# Designing a minibinder for an SRPBCC domain

How does a binder cover aromatic rings and exposed glycine backbone while satisfying the acidic side chains beside them? This site on an SRPBCC domain-containing protein from a Chloroflexota bacterium poses that problem to a 91-residue minibinder. All structures and binding outcomes here are computed predictions, not measurements.

Target: MRSVITKQVTISRPIEQVWDALVDAASIAAWQGGGEVKSNARVGGRYAIFDGATTGKFTLVERPARLTYTWRQDNWEAAWPDSVVSWRLVAKGQGTVVRLRHQRLPNQEEFDGHASGWDEYFLHPMKEWLESRPPAAARSPVRRRRPAPKRSSV

Starting binder: MSAYKFLPESLNPEERALAEKLMKGNRSVTDEDVDRLFEVLKKHFPGVAESVFAELKEEYLRRRAASGGAGSFEGSIRLRRVLRALAAAQQ

Predicted complex (target, then binder):
């Protein structure tokens, strides 16, 4: 059995926006298709995504580049240990290269399901959502304040 | 209590077993099981329009087919999405 899922995608958005899409509860709720999300992105903090189907605890939070947390599905046996998900983000030009590793999955069925599920339920929706939004609030060039129109005659 | 608190309490034991089978998402799940579950859900969400059930079932089947059929990862996610949408549609 292969023991590590690896994924890489490039997202045409700044690294800080990609990071926020991974950890900010409102952002996750938006790209996962609604529902309740909890996410306390600090070491020891917990998260629940996909309406609680997936839960875990943050074990490494190095904004904006490195994130690690535990990962468990609600349909796993209680005796099964949590799996581990690691993210690495690298700014590249105007975009971000996102690398994912998912280790310690409990069996082949979970490995196969997550290998496809990462793309369908997580990476593709997140990338599509990020890229459908305006790029980072790139400050509009500072515009000189236009003079107020003169009131013609009073 | 089971990790399946999101399932409607009104399900009888046979209906609950069907929902749990679909949540596990193993190779024994058939298209007939999905059809049966959606008929069961109509009984338990009576205020919801038929077109909503049709749309949710079509999406469910599409996502299931895309996952290669035997994935247990998506089973709970797919069912939770359906139930949330039904609860929202039911007034």
């Amino acid at each position: 059995m292969r023991s590590v899922i690896t994924k890489q995608v490039t997202i045409s958005r700044p690294i800080e926006q990609v990071w926020d899409a991974l950890v900010d509860a409102a952002s996750i709720a938006a790209w996962q298709g609604g529902g309740e999300v909890k996410s306390n992105a600090r070491v020891g903090g917990r998260y629940a995504i996909f309406d609680g189907a997936t839960t875990g605890k943050f074990t490494l939070v190095e904004r904006p580049a490195r994130l690690t947390y535990t990962w468990r599905q609600d349909n796993w046996e209680a005796a099964w240990p949590d799996s581990v998900v690691s993210w690495r983000l690298v700014a590249k030009g105007q975009g971000t290269v996102v690398r994912l590793r998912h280790q310690r999955l409990p069996n082949q069925e979970e490995f196969d399901g997550h290998a496809s599920g990462w793309d369908e339920y997580f990476l593709h929706p997140m990338k599509e959502w990020l890229e459908s939004r305006p790029p980072a609030a790139a400050r509009s060039p500072v515009r000189r304040r236009r003079p107020a129109p003169k009131r013609s005659s009073v | 209590m089971s990790a399946y608190k999101f399932l409607p309490e009104s399900l009888n034991p046979e209906e609950r077993a069907l929902a749990e089978k679909l949540m596990k998402g193993n190779r024994s799940v058939t298209d007939e099981d999905v059809d049966r579950l959606f008929e069961v859900l109509k009984k338990h969400f009576p205020g919801v329009a038929e077109s909503v059930f049709a749309e949710l079932k079509e999406e469910y089947l599409r996502r299931r087919a895309a996952s290669g059929g035997a994935g247990s990862f998506e089973g709970s996610i797919r069912l939770r999405r359906v139930l949330r949408a039904l609860a929202a549609a039911q007034q």

Substitutions are always in the binder, and each variant is compared with the parent sequence, the best design so far.

## The aromatic patch and its acidic rim

Binder Tyr4 touches target Asn75, binder Ser67 hydrogen-bonds to target Ser116, and binder Phe73 nestles among target Trp71, Gln73, His114 and Tyr121. Would Y4L, S67Y and F73Q alter binding?

Result: Yes, predicted binding is far weaker. Leu4 loses contact, Tyr67 meets target Glu120, and the glutamine reaches only target Gln73 and His114. Lost aromatic packing may contribute.

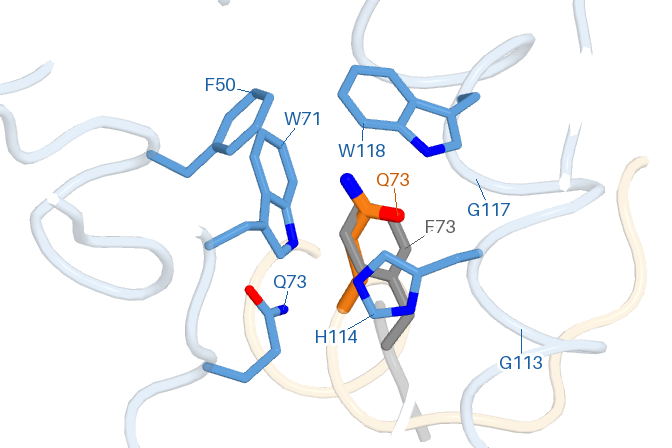
F73Q near target Trp71 and His114, with the old side chain gray, the new orange and target residues blue. Here and below, any dashes link polar atoms that lie close in one sampled model; the discussion ignores those that don't recur across predictions.

Binder Ala3 has no stable contact, Lys24 grazes target Asn75 and Glu109, and binder Glu74 hydrogen-bonds to target Ser116 and Gly117. Do A3R, K24A and E74Q reduce affinity?

Result: Yes, predicted affinity falls sharply. No reliable complex emerges, so contacts cannot explain why.

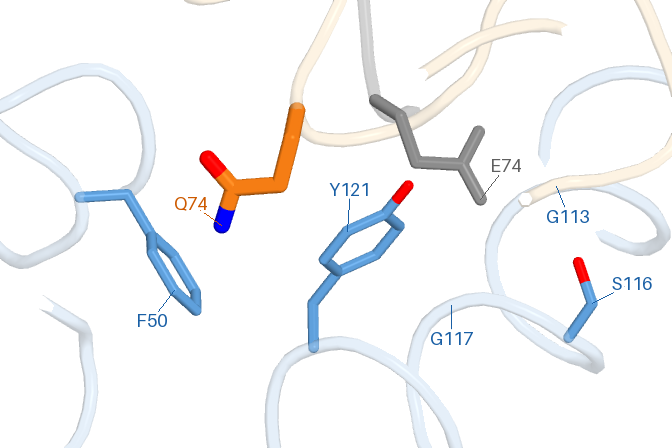
E74Q near target Ser116, Gly117 and Tyr121.

Binder Arg63 pairs with target Glu120, while binder Ser76 and Arg81 hydrogen-bond to target Asp74 and Gln32, respectively. Do R63K, S76W and R81Q disrupt association?

Result: Yes, severely in the model. Lys63 keeps the salt bridge, but Trp76 and Gln81 trade their hydrogen bonds for packing against target Ala53 and Tyr121, possibly a poor exchange.

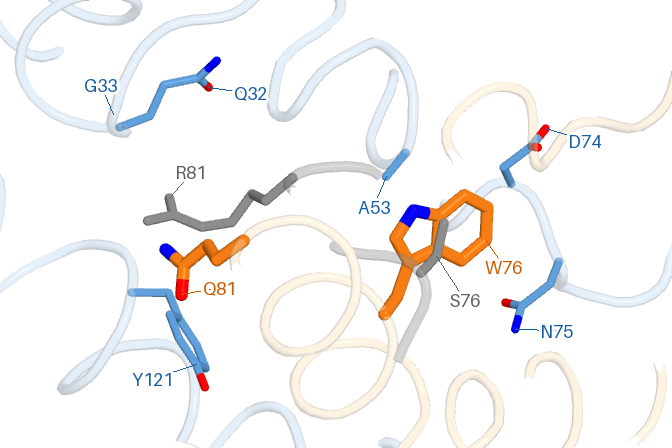
S76W and R81Q near target Gln32, Ala53, Asp74 and Tyr121.

Binder Arg78 skims target Tyr121, while binder Lys24 is peripheral and Arg63 holds its salt bridge. Would K24S, R63K and R78L change binding?

Result: No, predicted binding is essentially unchanged. The bridge survives, and Leu78 rests against target Tyr121, perhaps offsetting hydrogen bonds lost by binder Phe73 and Glu74.

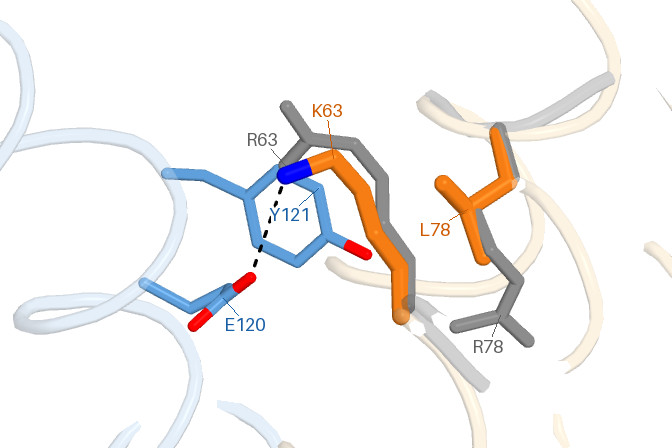
R63K and R78L near target Glu120 and Tyr121.

Binder Lys24 only brushes target Asn75 and Glu109. Does K24Y reduce affinity?

Result: No, computed affinity stays about level, and the parent sequence is kept. Tyr24 hydrogen-bonds to target Asp74, but binder Met23 and Phe73 lose backbone hydrogen bonds, which may cancel the gain.

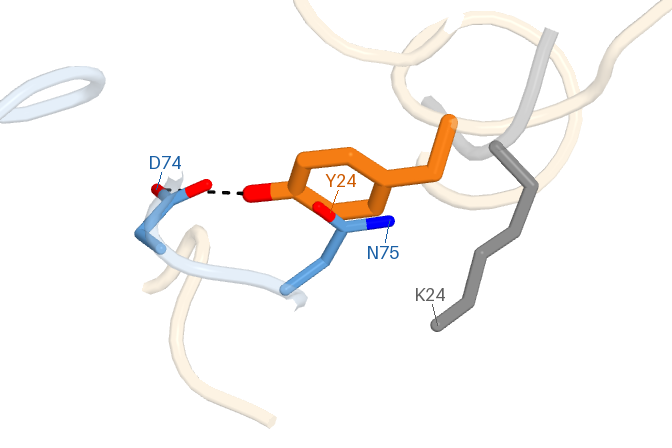
K24Y near target Asp74 and Asn75.

## The glycine loop and the binder's fourth helix

Binder Arg84 lies along target Gly33, Gly34 and Gly35 and pairs with target Asp51. Does R84K disrupt association?

Result: Yes, predicted association suffers greatly. Lysine keeps a hydrogen bond to target Gly33 but loses the packing and salt bridge. Charge alone seems insufficient, and arginine's flat guanidinium probably fits exposed backbone better.

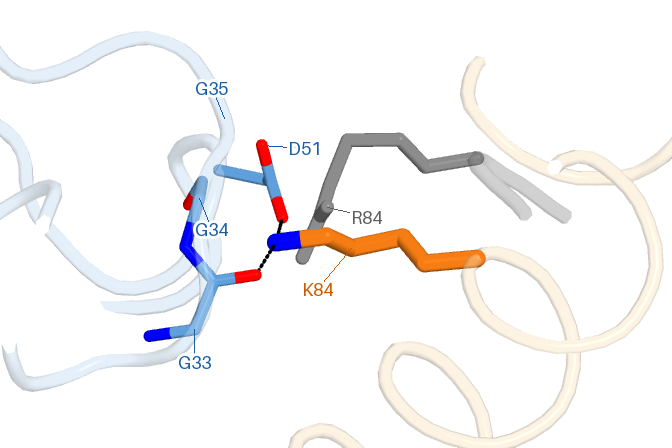
R84K near target Gly33, Gly34, Gly35 and Asp51.

In the binder, Phe73 occupies the aromatic patch, Arg78 skims its edge and Arg84 covers the glycine loop. Would F73Y, R78A and R84H alter binding?

Result: Yes, modelled binding is much weaker, with no dependable pose. Tyrosine's hydroxyl might crowd the patch, but the three effects cannot be separated.

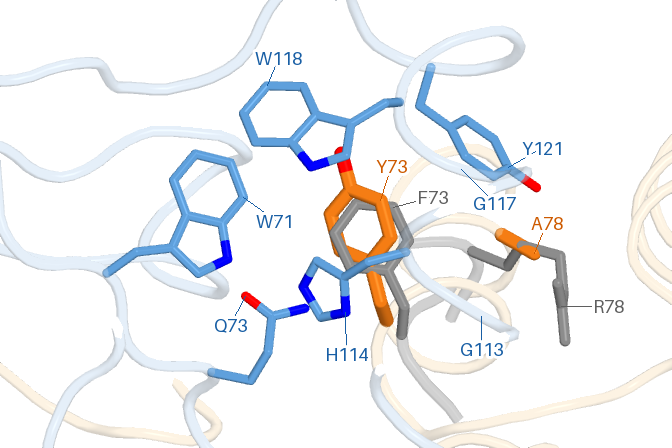
F73Y and R78A near target Trp71, His114 and Tyr121.

Binder Phe73 sits in the aromatic patch, Ile77 contacts target Phe50 and Tyr121, and binder Arg81 bonds to target Gln32's backbone. Do F73M, I77V and R81L reduce affinity?

Result: Yes, predicted affinity drops. Val77 keeps both partners and Leu81 meets target Tyr121, but Met73 touches only target Trp71, His114 and Gly117. A flexible chain may fill this space less well than a ring.

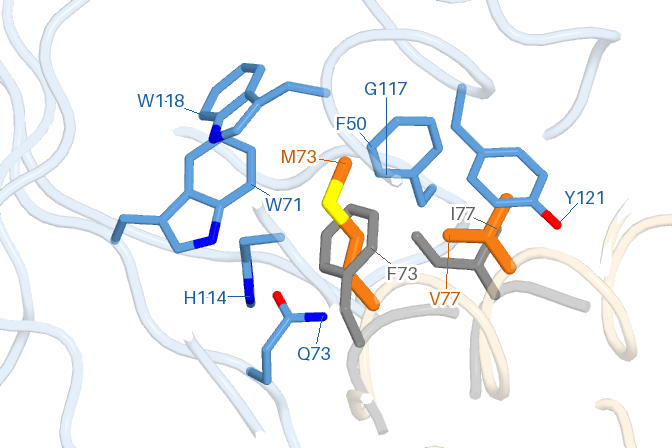
F73M and I77V near target Phe50, Trp71 and Tyr121.

Binder Phe6 grazes target Asp74, while binder Phe73 and Arg84 cover the aromatic patch and glycine loop. Do F6W, F73P and R84E disrupt association?

Result: Yes, the predicted loss is large, and the binder's placement becomes uncertain. Proline may distort the helix, and glutamate may repel target Asp51.

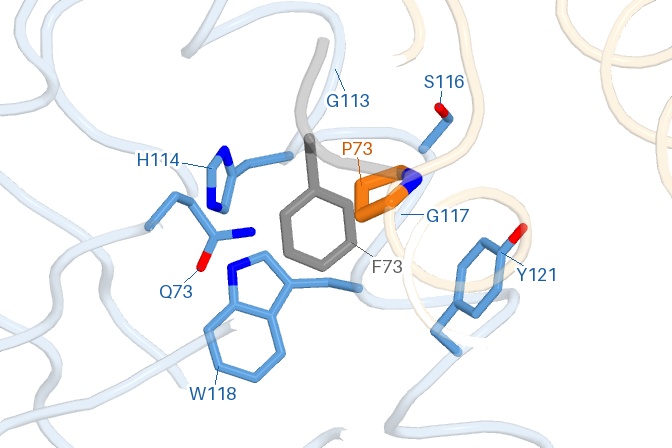
F73P laid onto the parent's pose, near target Gln73, His114 and Tyr121.

Binder Tyr4 touches target Asn75, binder Ile77 meets target Phe50 and Tyr121, and binder Arg84 spans the glycine loop and target Asp51. Would Y4L, I77N and R84F change binding?

Result: Yes, predicted binding is stronger, and this variant becomes the parent sequence. Leu4 loses contact, Asn77 keeps both aromatic partners, and Phe84 lies on target Gly34. Binder Ser2 and Lys5 now reach target Gly52 and Asp51. A phenyl ring plausibly suits flat glycine backbone, although no single substitution can be credited.

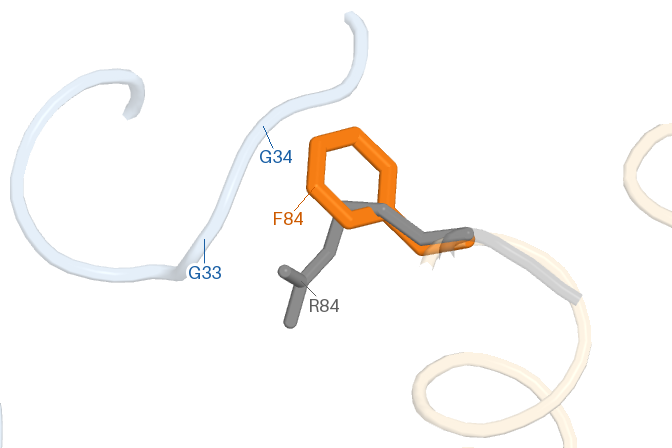
R84F near target Gly33 and Gly34, with the earlier binder laid onto the variant's pose.

## Around target Phe50 and Tyr121

Binder Phe73 now contacts target Phe50, Trp71, Gln73, His114 and Gly117. Does F73Q alone reduce affinity?

Result: Yes, computed affinity falls steeply, leaving no trustworthy pose. A polar amide probably cannot replace the ring's broad nonpolar surface.

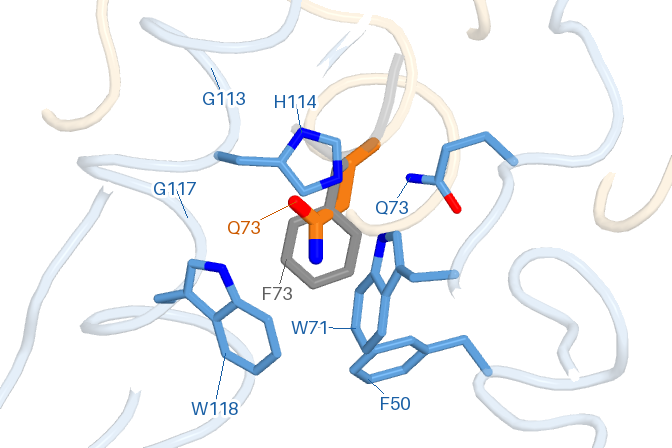
F73Q near target Phe50, Trp71 and His114.

Binder Asn77 rests against target Phe50 and Tyr121. Does N77R disrupt association?

Result: Yes, modelled association is badly disrupted, with no clear docking arrangement. Arginine may be too long for a space that accommodates isoleucine and asparagine.

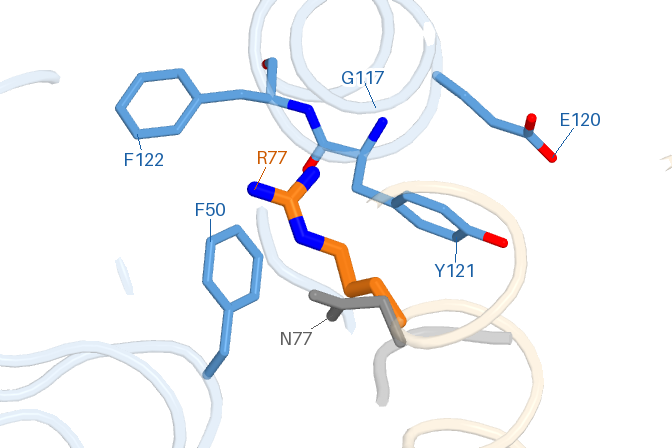
N77R laid onto the parent's pose, near target Phe50 and Tyr121.

Would N77K, at the same contact with target Phe50 and Tyr121, alter binding?

Result: Yes, predicted binding is far weaker, again without a reliable pose. Both long cations fare poorly, suggesting crowding, a cost of burying charge, or both.

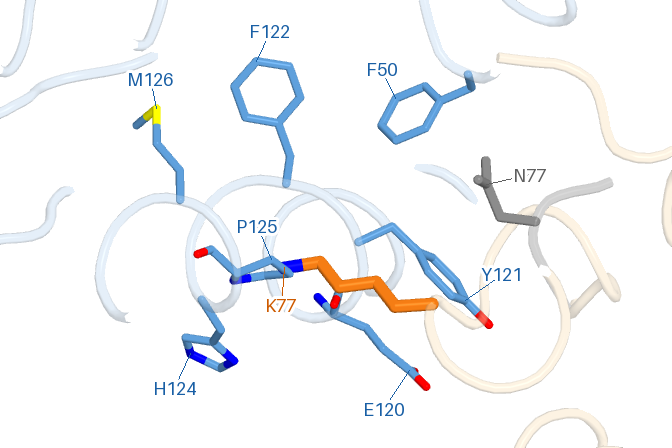
N77K laid onto the parent's pose, near target Phe50, Glu120 and Tyr121.

Binder Arg78 makes only glancing contact with target Tyr121. Does R78M reduce affinity?

Result: No, it raises predicted affinity, and Met78 joins the parent sequence. Its own contact remains marginal, so the benefit may be indirect. Binder Leu4, Arg63 and Phe73 gain contacts with target Ala53, Ser116 and Tyr121, respectively, while binder Ser2 and Lys5 lose theirs.

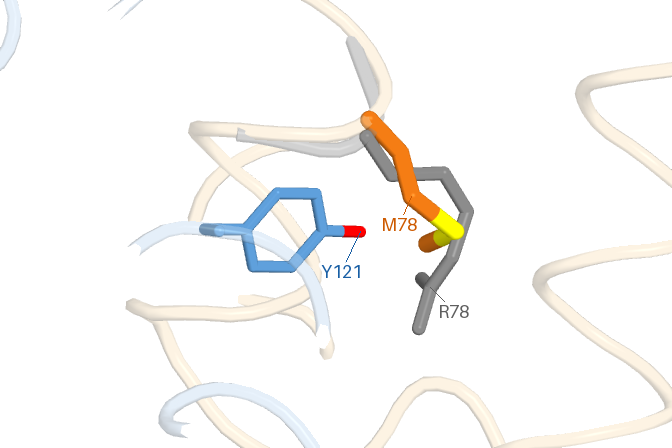
R78M near target Tyr121.

## The flanking polar contacts

Beside Phe73 in the aromatic patch, binder Glu74 hydrogen-bonds to target Ser116, Gly117 and Tyr121. Binder Arg80 pairs with target Asp51. Do F73Y, E74D and R80A disrupt association?

Result: Yes, predicted association is far poorer, and no convincing complex forms. The added hydroxyl, shortened acid and deleted cation could each contribute.

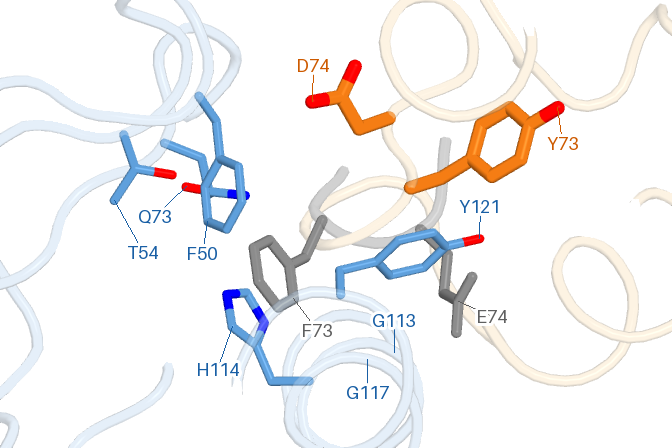
F73Y and E74D near target Phe50, His114, Gly117 and Tyr121.

Binder Ser67 now only brushes target Ser116. Would S67A change binding?

Result: Yes, modelled binding weakens. Alanine's contact is similarly faint, but binder Arg63 loses its bond to target Ser116, and binder Phe73 leaves target Tyr121. The hydroxyl may help position the binder's helices.

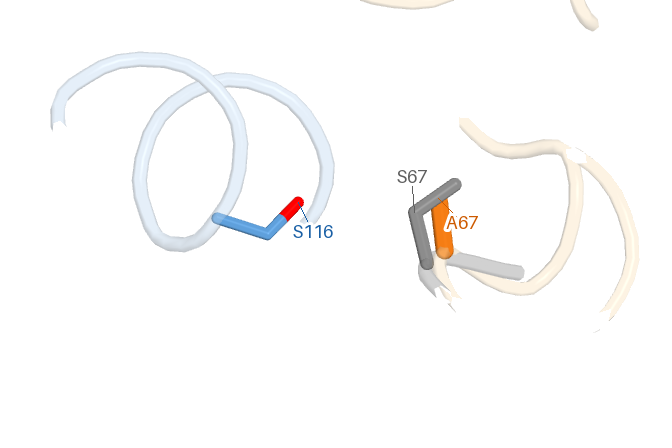
S67A near target Ser116.

Binder Arg80 hydrogen-bonds to the backbone of target Gln32 and Gly34 and forms a salt bridge with target Asp51. Does R80Q reduce affinity?

Result: Yes, predicted affinity declines. Gln80 bonds only to target Phe50's backbone, and binder Arg27 loses its bridge to target Glu109. Arginine's reach and charge probably both matter.

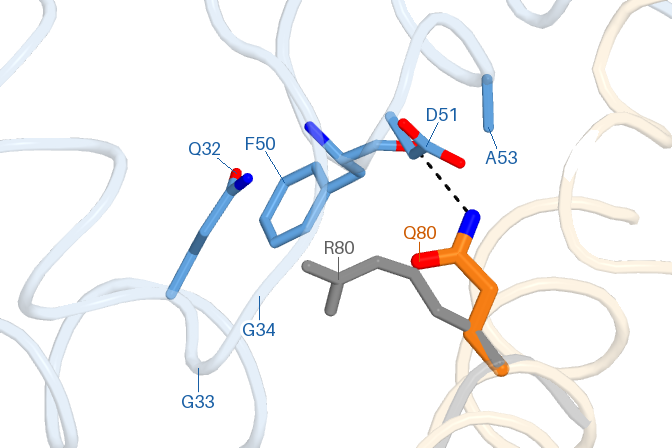
R80Q near target Gln32, Gly34, Phe50 and Asp51.

## The whole interface

The best design carries Y4L, I77N, R78M and R84F. Its interface is confidently modelled, and it is predicted to bind far better than the starting binder.

Final binder: MSALKFLPESLNPEERALAEKLMKGNRSVTDEDVDRLFEVLKKHFPGVAESVFAELKEEYLRRRAASGGAGSFEGSNMLRRVLFALAAAQQ

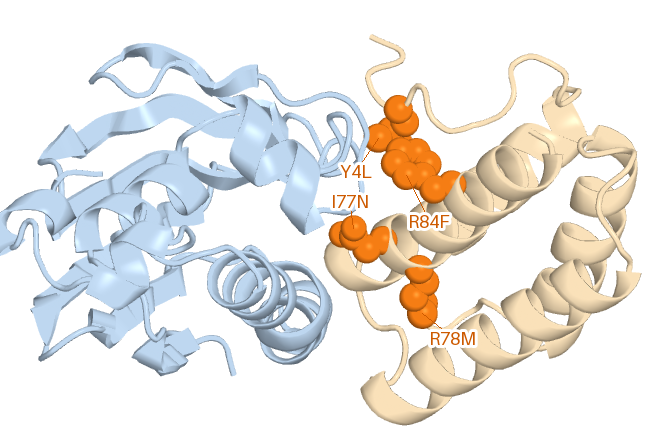
The final complex, with the target pale blue, the binder pale orange and side chains differing from the start as orange spheres.

The predictions favor an interface carried by the binder's fourth helix: phenylalanine at 73 in the aromatic patch, a compact, uncharged residue at 77 against target Phe50 and Tyr121, and arginine at 80 reaching target Asp51. Binder position 84 seems to suit a broad, flat side chain over the glycine loop, although phenylalanine appears only alongside other substitutions.

They also favor binder Met78 and Ser67, apparently as indirect supports. Binder Glu74 supplies hydrogen bonds and Arg63 pairs with target Glu120, but neither is tested alone. The clearest predicted liabilities are glutamine at 73, long cations at 77 and lysine at 84, with smaller penalties for glutamine at 80 and alanine at 67.